The target is a bacterial NADPH-dependent FMN reductase-like domain-containing protein.

Target sequence: MAPRPGQDAGARPAAPADRPHIVIVGGTMRPGSTSERLARHCGQLLQGLGASTVVFPATALELPMYAPERATLHPVAQEFIRETQRCDGMVIASPGYHGGISGLLKNALDYIEELRTDARPYLHGRAVGCIVTAAGWQGANSTLAALRSVVHALRGWPTPLGVAVNSTQSLVDAAGELNPDIAHQLGIMARQILQIAQWREGGNATSAQAAKSPAAALA

Starting minibinder: MTKEERIAEAKELIKQFSKVFYSTAGPDSELAELYKEQERELLKNLFGITEEDVDLSEYESED

Here is the predicted structure of the unmutated complex.
């Protein structure tokens, strides 16, 4: 019973998570924020598809302006960094302000710089669902492009479907039900997030786990 | 599902994700090299195989 030559006892990786974990970030400081409502709805869809979620609404993200020398002093910033480090995907929802995402959310996303030396730096390997709201389609599309640019710079993978909502149109019907076209798009986006998350987990698992087909998951 | 069918599905999904990137950043940016490496890592992880088992140059995005 001799150990194999030249092979140290390997560090055992942590057991893979049983459920994909998705961080949800978004909203405004206004009560009834449209972008927060859409982000939370996507979170409900993700939970229904088997994911765990954690939500950071805008009110939780009133953080100091990002500065590397004091980034980890704030308890909510520490929690946001830690949850981002362990997540398998992310949903980011922002209003459009002046052609870009909100300053509040941009500041929160700057804290992801603290993951620059992580085994998965920044958002490496994570699909990111992007949700934007703006008055008018041009504003919504410009904001979506801006958010995707931030996600790309953070090495994340924006989902092929981004959800841009023109806030001049009705979001809910008289019964309070979300617009079915928007709800459908959020469902597509949620599945795109989990597709990448599941395939990354399959790469950490044996070939038996990889036997599950993406096509079977879509049926 | 055959190995060839699984690879084709994975490559198509990755192509859809990468299309967003190339439509905004272009193929010559410093980020493009990082994305190409991530594409290769995902394909290896998905199939549990080494580069010896599959010529990954044939499965990289078409541009």
């Amino acid at each position: 019973m001799a150990p194999r030559p030249g092979q140290d006892a390997g560090a055992r990786p942590a057991a893979p998570a049983d459920r994909p974990h998705i961080v949800i970030v978004g909203g405004t400081m206004r009560p009834g924020s449209t972008s927060e409502r859409l982000a939370r709805h996507c979170g409900q869809l993700l939970q229904g598809l088997g994911a765990s979620t954690v939500v950071f609404p805008a009110t939780a993200l009133e953080l100091p302006m990002y500065a590397p020398e004091r980034a980890t002093l704030h308890p909510v910033a520490q929690e946001f960094i830690r949850e981002t480090q362990r997540c398998d995907g992310m949903v980011i929802a922002s209003p459009g302000y002046h052609g870009g995402i909100s300053g509040l959310l941009k500041n929160a996303l700057d804290y992801i710089e603290e993951l620059r030396t992580d085994a998965r730096p920044y958002l490496h390997g994570r699909a990111v669902g992007c949700i934007v709201t703006a008055a008018g389609w041009q504003g919504a599309n410009s904001t979506l492009a801006a958010l995707r640019s931030v996600v790309h710079a953070l090495r994340g993978w924006p989902t092929p479907l981004g959800v841009a909502v023109n806030s001049t149109q009705s979001l809910v019907d008289a019964a309070g039900e979300l617009n079915p076209d928007i709800a459908h798009q959020l469902g597509i986006m949620a599945r795109q997030i989990l597709q990448i998350a599941q395939w990354r987990e399959g790469g950490n698992a044996t070939s038996a786990q990889a036997a599950k087909s993406p096509a079977a998951a879509l049926a | 599902m055959t190995k060839e069918e699984r690879i084709a599905e994975a490559k198509e999904l990755i192509k859809q994700f990468s299309k967003v990137f190339y439509s905004t950043a272009g193929p010559d940016s410093e980020l493009a090299e990082l994305y190409k490496e991530q594409e290769r890592e995902l394909l290896k992880n998905l199939f549990g195989i080494t580069e010896e088992d599959v010529d990954l140059s044939e499965y990289e995005s078409e541009d």

All structures and outcomes here are computed predictions, and none is a laboratory measurement.

Problem: With the starting binder as the reference, what does Arg6Ala+Leu42Asp do?

Solution: Predicted binding is reduced. Binder Arg6, in helix 1, has no lasting target contact, while Leu42, in helix 2, rests against target Trp157 and Ile196. The mutant cannot be placed reliably, but a charge beside those hydrophobic side chains is a plausible cause.

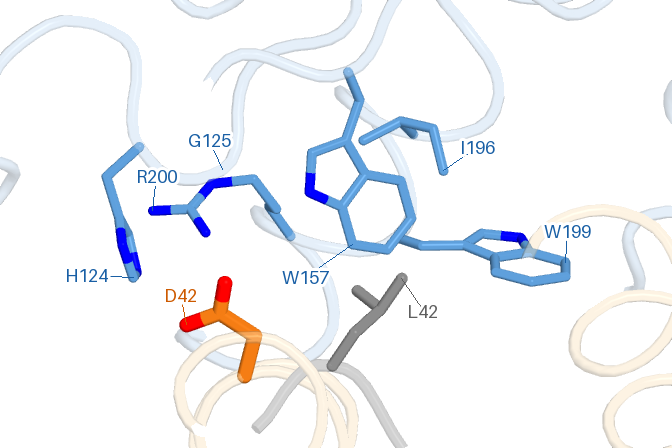
Leu42Asp overlaid on the reference pose near target Trp157 and Ile196, with the old side chain gray, the new one orange and target residues blue. Only one of the repeated predictions is pictured each time, with dashes for its possible hydrogen bonds; the text follows the consensus of the predictions, so the two can differ.

Problem: How does Glu9Tyr+Gln16Met, in helix 1, fare?

Solution: Predicted binding is essentially unchanged, and the reference stays. Unlike Glu9, Tyr9 touches and hydrogen-bonds to target Trp199. Met16 keeps the glutamine's contact with target Pro160 and adds Leu218. The binder also shifts and loses contacts with target Gly156, Pro158 and Gln192, which may cancel the additions.

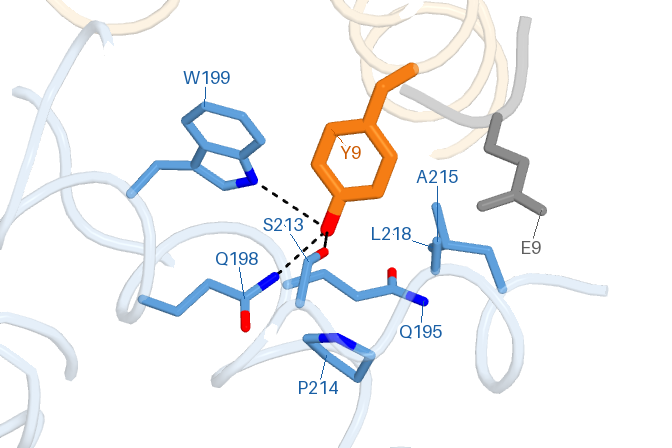
Glu9Tyr near target Gln195, Gln198 and Trp199.

Problem: What follows from Thr24Asn+Glu41Arg?

Solution: This pair is expected to hurt. In the reference, Thr24 hydrogen-bonds to target His152 and Glu41 to target His124. Reshaping one side chain and reversing the other's charge could disrupt these bonds, though the mutant's pose is too uncertain to tell.

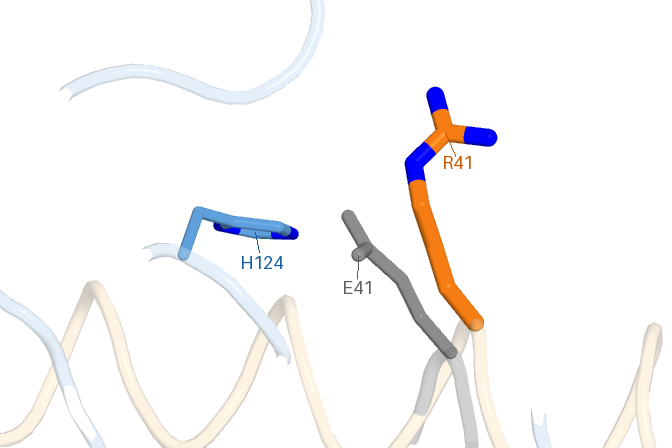
Glu41Arg overlaid on the reference pose beside target His124.

Problem: What is the effect of Arg6Trp+Gln38Asn?

Solution: It is computed to be unfavorable, and no dependable pose emerges. Binder Arg6 has no steady partner, but Gln38 hydrogen-bonds to target Trp157 and the backbone of Gly125 and Arg155. Asparagine offers the same amide on a shorter chain, perhaps too short to reach them.

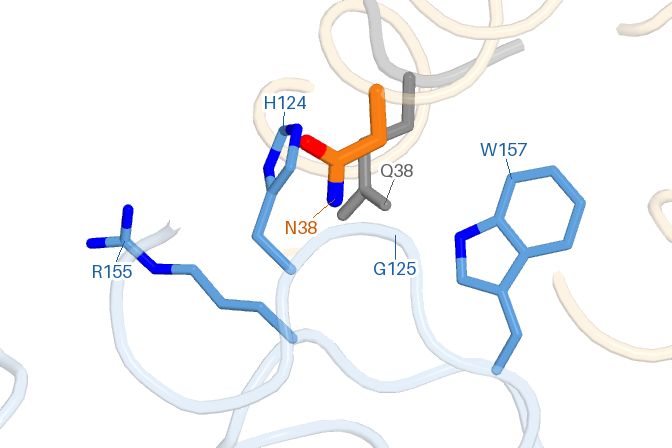
Gln38Asn overlaid on the reference pose among target His124, Gly125, Arg155 and Trp157.

Problem: How does Ala25Arg+Tyr35Phe, one mutation in each helix, compare?

Solution: It brings a large predicted gain and becomes the reference. Where Ala25 has no steady contact, the long Arg25 hydrogen-bonds to target Ser149, including its backbone. Phe35 lacks the tyrosine hydroxyl and its bond to the backbone of target Gly156; it stays against Trp157 but leaves His152 and Arg155. The pose shifts, and binder Thr24 settles against target His152. Either mutation, or both, could account for the gain.

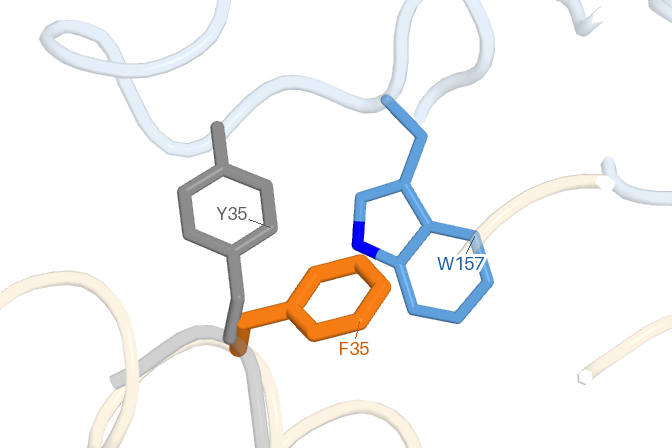
Tyr35Phe beside target Trp157, with the old binder overlaid on the new pose.

Problem: What happens with Phe17Thr+Val20Ser?

Solution: Predicted binding is sharply reduced. Binder Phe17 lies among target Ala127, Trp157, Pro158, Thr159, Pro160 and Ile196, of which Thr17 keeps only Trp157. Ser20 trades valine's contacts with target Arg148, Pro158 and Pro160 for a hydrogen bond to His152, and the binder moves. Small polar groups probably cover this largely hydrophobic patch poorly.

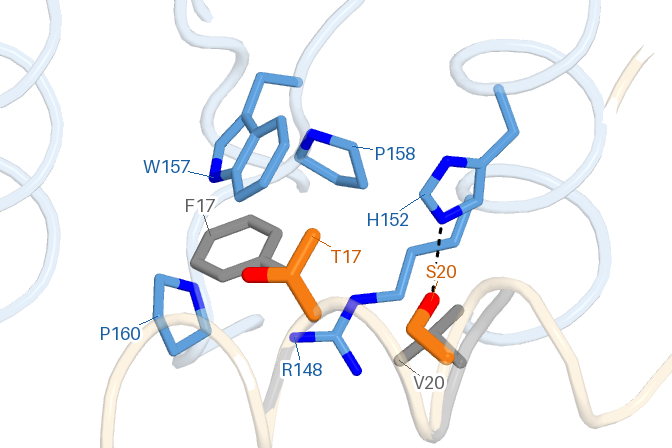
Phe17Thr+Val20Ser near target His152, Trp157 and Pro160, with the old binder overlaid on the new pose.

Problem: What does Gln16Thr+Phe17Asp do?

Solution: The predicted loss is large, and the mutant finds no reliable placement. Aspartate would put a charge in the hydrophobic site of binder Phe17, which is probably costly. Replacing Gln16, which touches target Pro160, may also contribute.

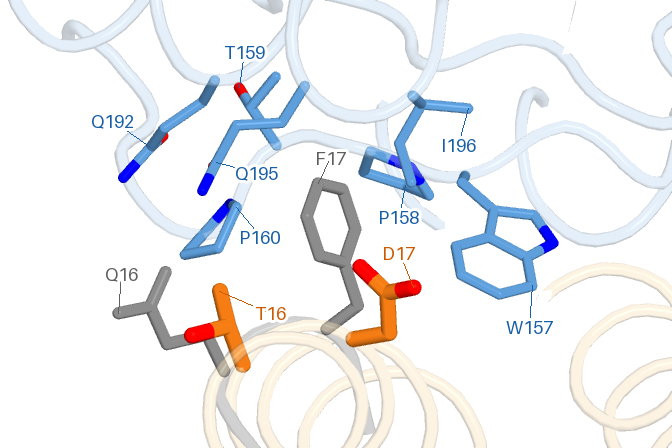
Gln16Thr+Phe17Asp overlaid on the reference pose near target Trp157, Pro160 and Ile196.

Problem: How does Arg25Gly+Phe35Tyr fare?

Solution: It is predicted to be very harmful. Gly25 loses the bonds to target Ser149, and glycine may also loosen the helix. Tyr35 adds hydrogen bonds to the backbone of target His152 and Gly156, so extra bonds at one site do not guarantee a better design.

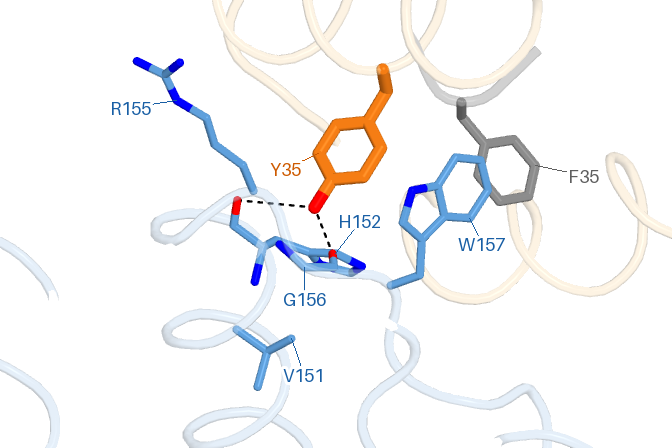
Phe35Tyr among target His152, Arg155, Gly156 and Trp157.

Problem: What comes of Phe35Tyr+Leu42Tyr, both in helix 2?

Solution: This mutant is expected to hurt considerably. In the reference both positions touch target Trp157, and Leu42 also meets target Trp199. Hydroxyls may be awkward to bury there, but without a trustworthy pose the cause stays open. Retaining binder Arg25 does not prevent the loss.

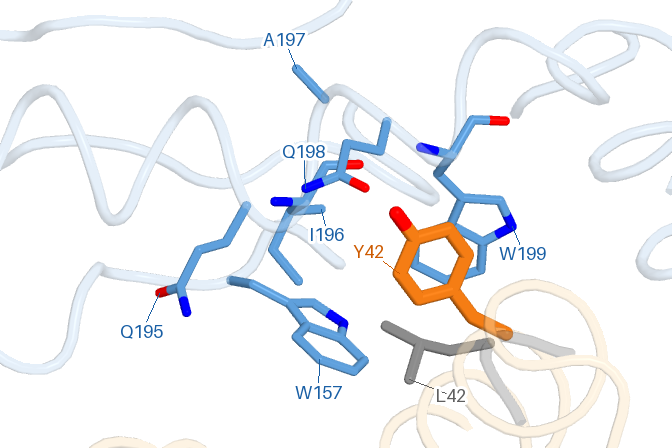
Leu42Tyr overlaid on the reference pose near target Trp157, Ile196 and Trp199.

Problem: What is the effect of Phe17Trp+Leu46Tyr?

Solution: The pair is predicted to be harmless but no clear improvement, so it is not kept. Trp17 preserves the phenylalanine's contacts, adds target Gln192 and hydrogen-bonds to Gln195, suggesting that the site accepts a larger aromatic ring. Binder position 46, in helix 2, switches from target Gln198 to Trp199.

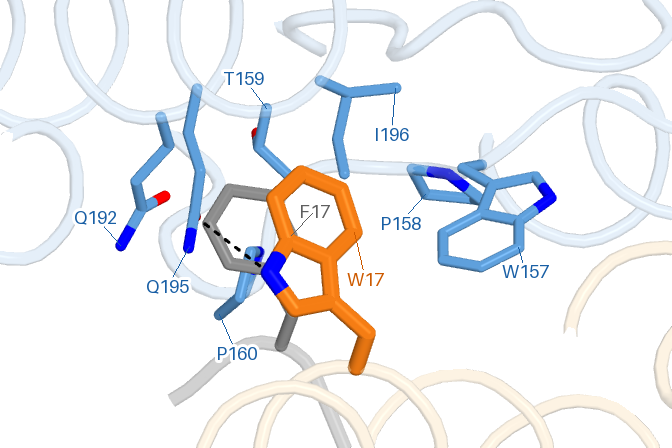
Phe17Trp among target Trp157, Pro160, Gln192 and Gln195.

Problem: How does Arg25Leu+Phe35Tyr compare with the reference?

Solution: It is computed to be strongly unfavorable. Leu25 leans on target His152, but its side chain cannot hydrogen-bond to Ser149. Tyr35 again bonds to the backbone of target Gly156. Since leucine suits helices, glycine's flexibility seems unlikely to be the whole explanation for the earlier loss. The effects of binder positions 25 and 35 remain entangled.

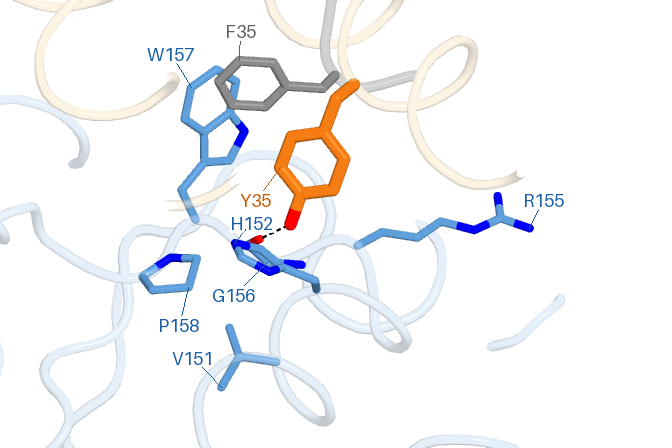
Phe35Tyr near target His152, Gly156, Trp157 and Pro158.

Problem: What follows from Phe17Ile+Lys44Arg?

Solution: A large predicted loss follows. Neither residue at position 44, in helix 2, steadily touches the target. Ile17 reaches only target Trp157 and Pro160, and in the shifted pose binder Gln38 loses its bonds to target Gly125 and Trp157. Hydrophobicity alone seems insufficient to replace a broad, flat ring.

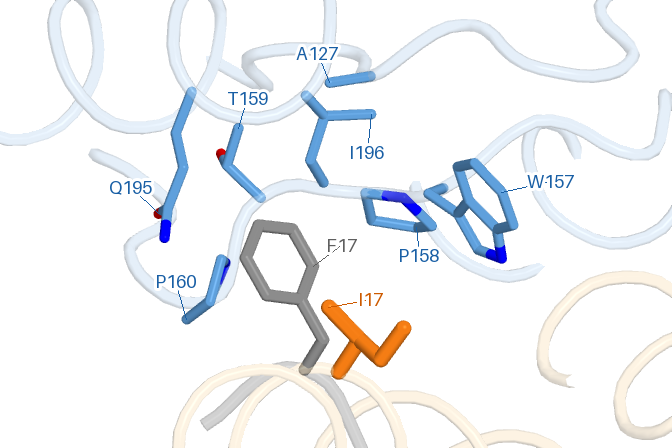
Phe17Ile among target Ala127, Trp157, Pro160 and Ile196.

Problem: What happens with Leu34Ile+Leu42Trp?

Solution: Predicted binding is improved, and this mutant becomes the reference. Ile34, in helix 2, touches target Arg155 as leucine does. Trp42 lies against target Trp157 and Ile196, whereas Leu42 meets Trp157 and Trp199. As the pose adjusts, binder Glu9 forms a salt bridge with target Lys212, and binder Phe35 gains target His152 and Arg155. The broad indole may cover the hydrophobic surface better, although neither mutation is tested alone.

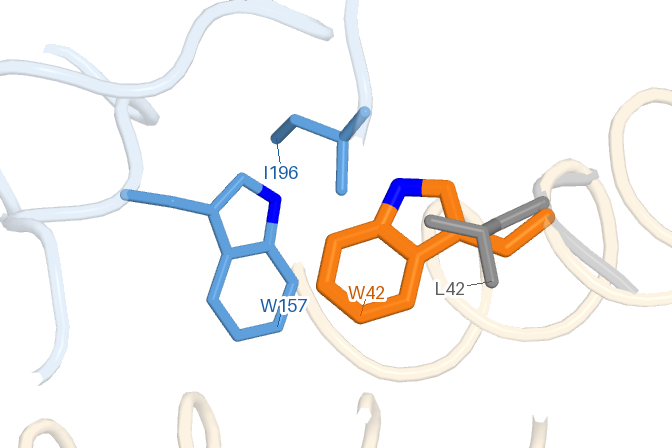
Leu42Trp beside target Trp157 and Ile196, with the old binder overlaid on the new pose.

Problem: What does Phe17Val+Phe21Tyr do?

Solution: It is expected to hurt greatly, and its placement is uncertain. Valine is probably too small to span the patch under binder Phe17. Tyr21 adds a hydroxyl to the ring that meets target His152, with an effect that cannot be separated out.

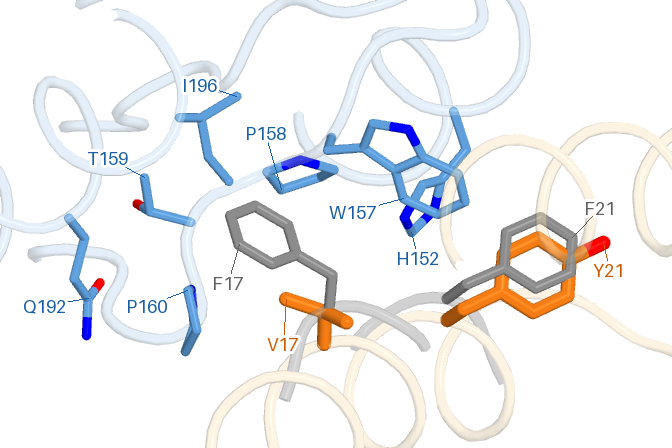
Phe17Val+Phe21Tyr near target His152, Trp157 and Pro160.

Problem: How does Phe17Leu+Phe35Trp fare?

Solution: Predicted binding is greatly reduced, with no reliable pose to explain why. Leu17 lacks an aromatic face, while Trp35 may crowd the place where phenylalanine meets target His152, Arg155, Gly156 and Trp157.

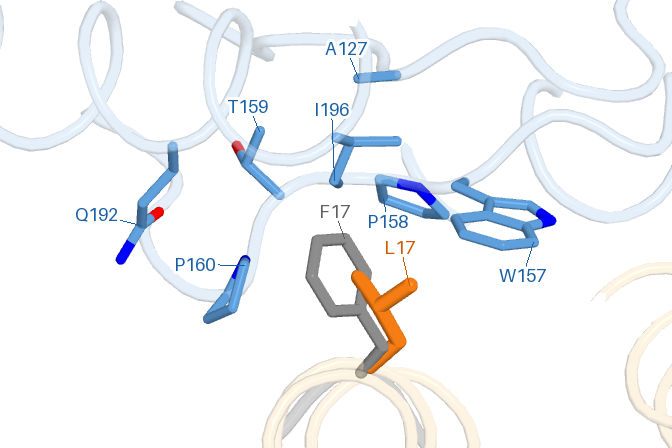
Phe17Leu near target Ala127, Trp157, Pro160 and Ile196.

The best design overall carries Ala25Arg+Leu34Ile+Tyr35Phe+Leu42Trp. Its interface is confidently modelled, and its predicted binding is greatly improved over the start.

Final sequence: MTKEERIAEAKELIKQFSKVFYSTRGPDSELAEIFKEQEREWLKNLFGITEEDVDLSEYESED

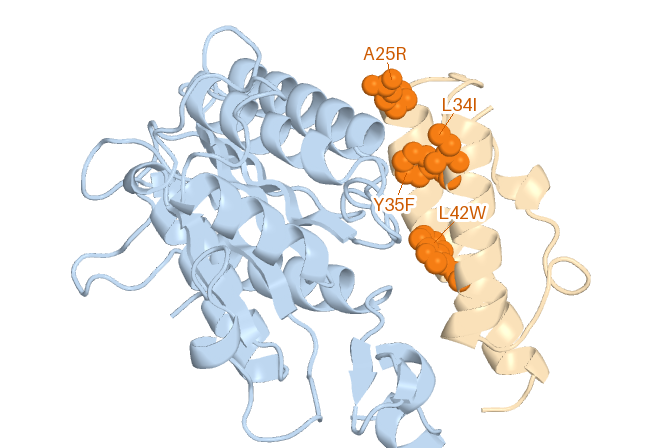
The final complex, with the target pale blue, the binder pale orange and side chains that differ from the start as orange spheres.

The predictions favor a binder that surrounds target Trp157 with aromatic side chains: phenylalanine or tryptophan at position 17, phenylalanine at 35 and tryptophan at 42, the last tested only alongside Ile34. Binder Val20 and Phe21 extend this nonpolar cover to target Pro160 and His152. The favored polar contacts are binder Arg25 with target Ser149, gained together with Phe35, and binder Gln38 with the target backbone at Gly125 and Arg155. Binder Thr24 and Glu41 are retained beside target His152 and His124.

The predictions disfavor mutants with a small, aliphatic or charged residue at binder position 17, aspartate or tyrosine at 42, a shorter amide at 38, or departures from the Arg25 and Phe35 pairing. Because every mutant carries two mutations, each single-position preference is an inference.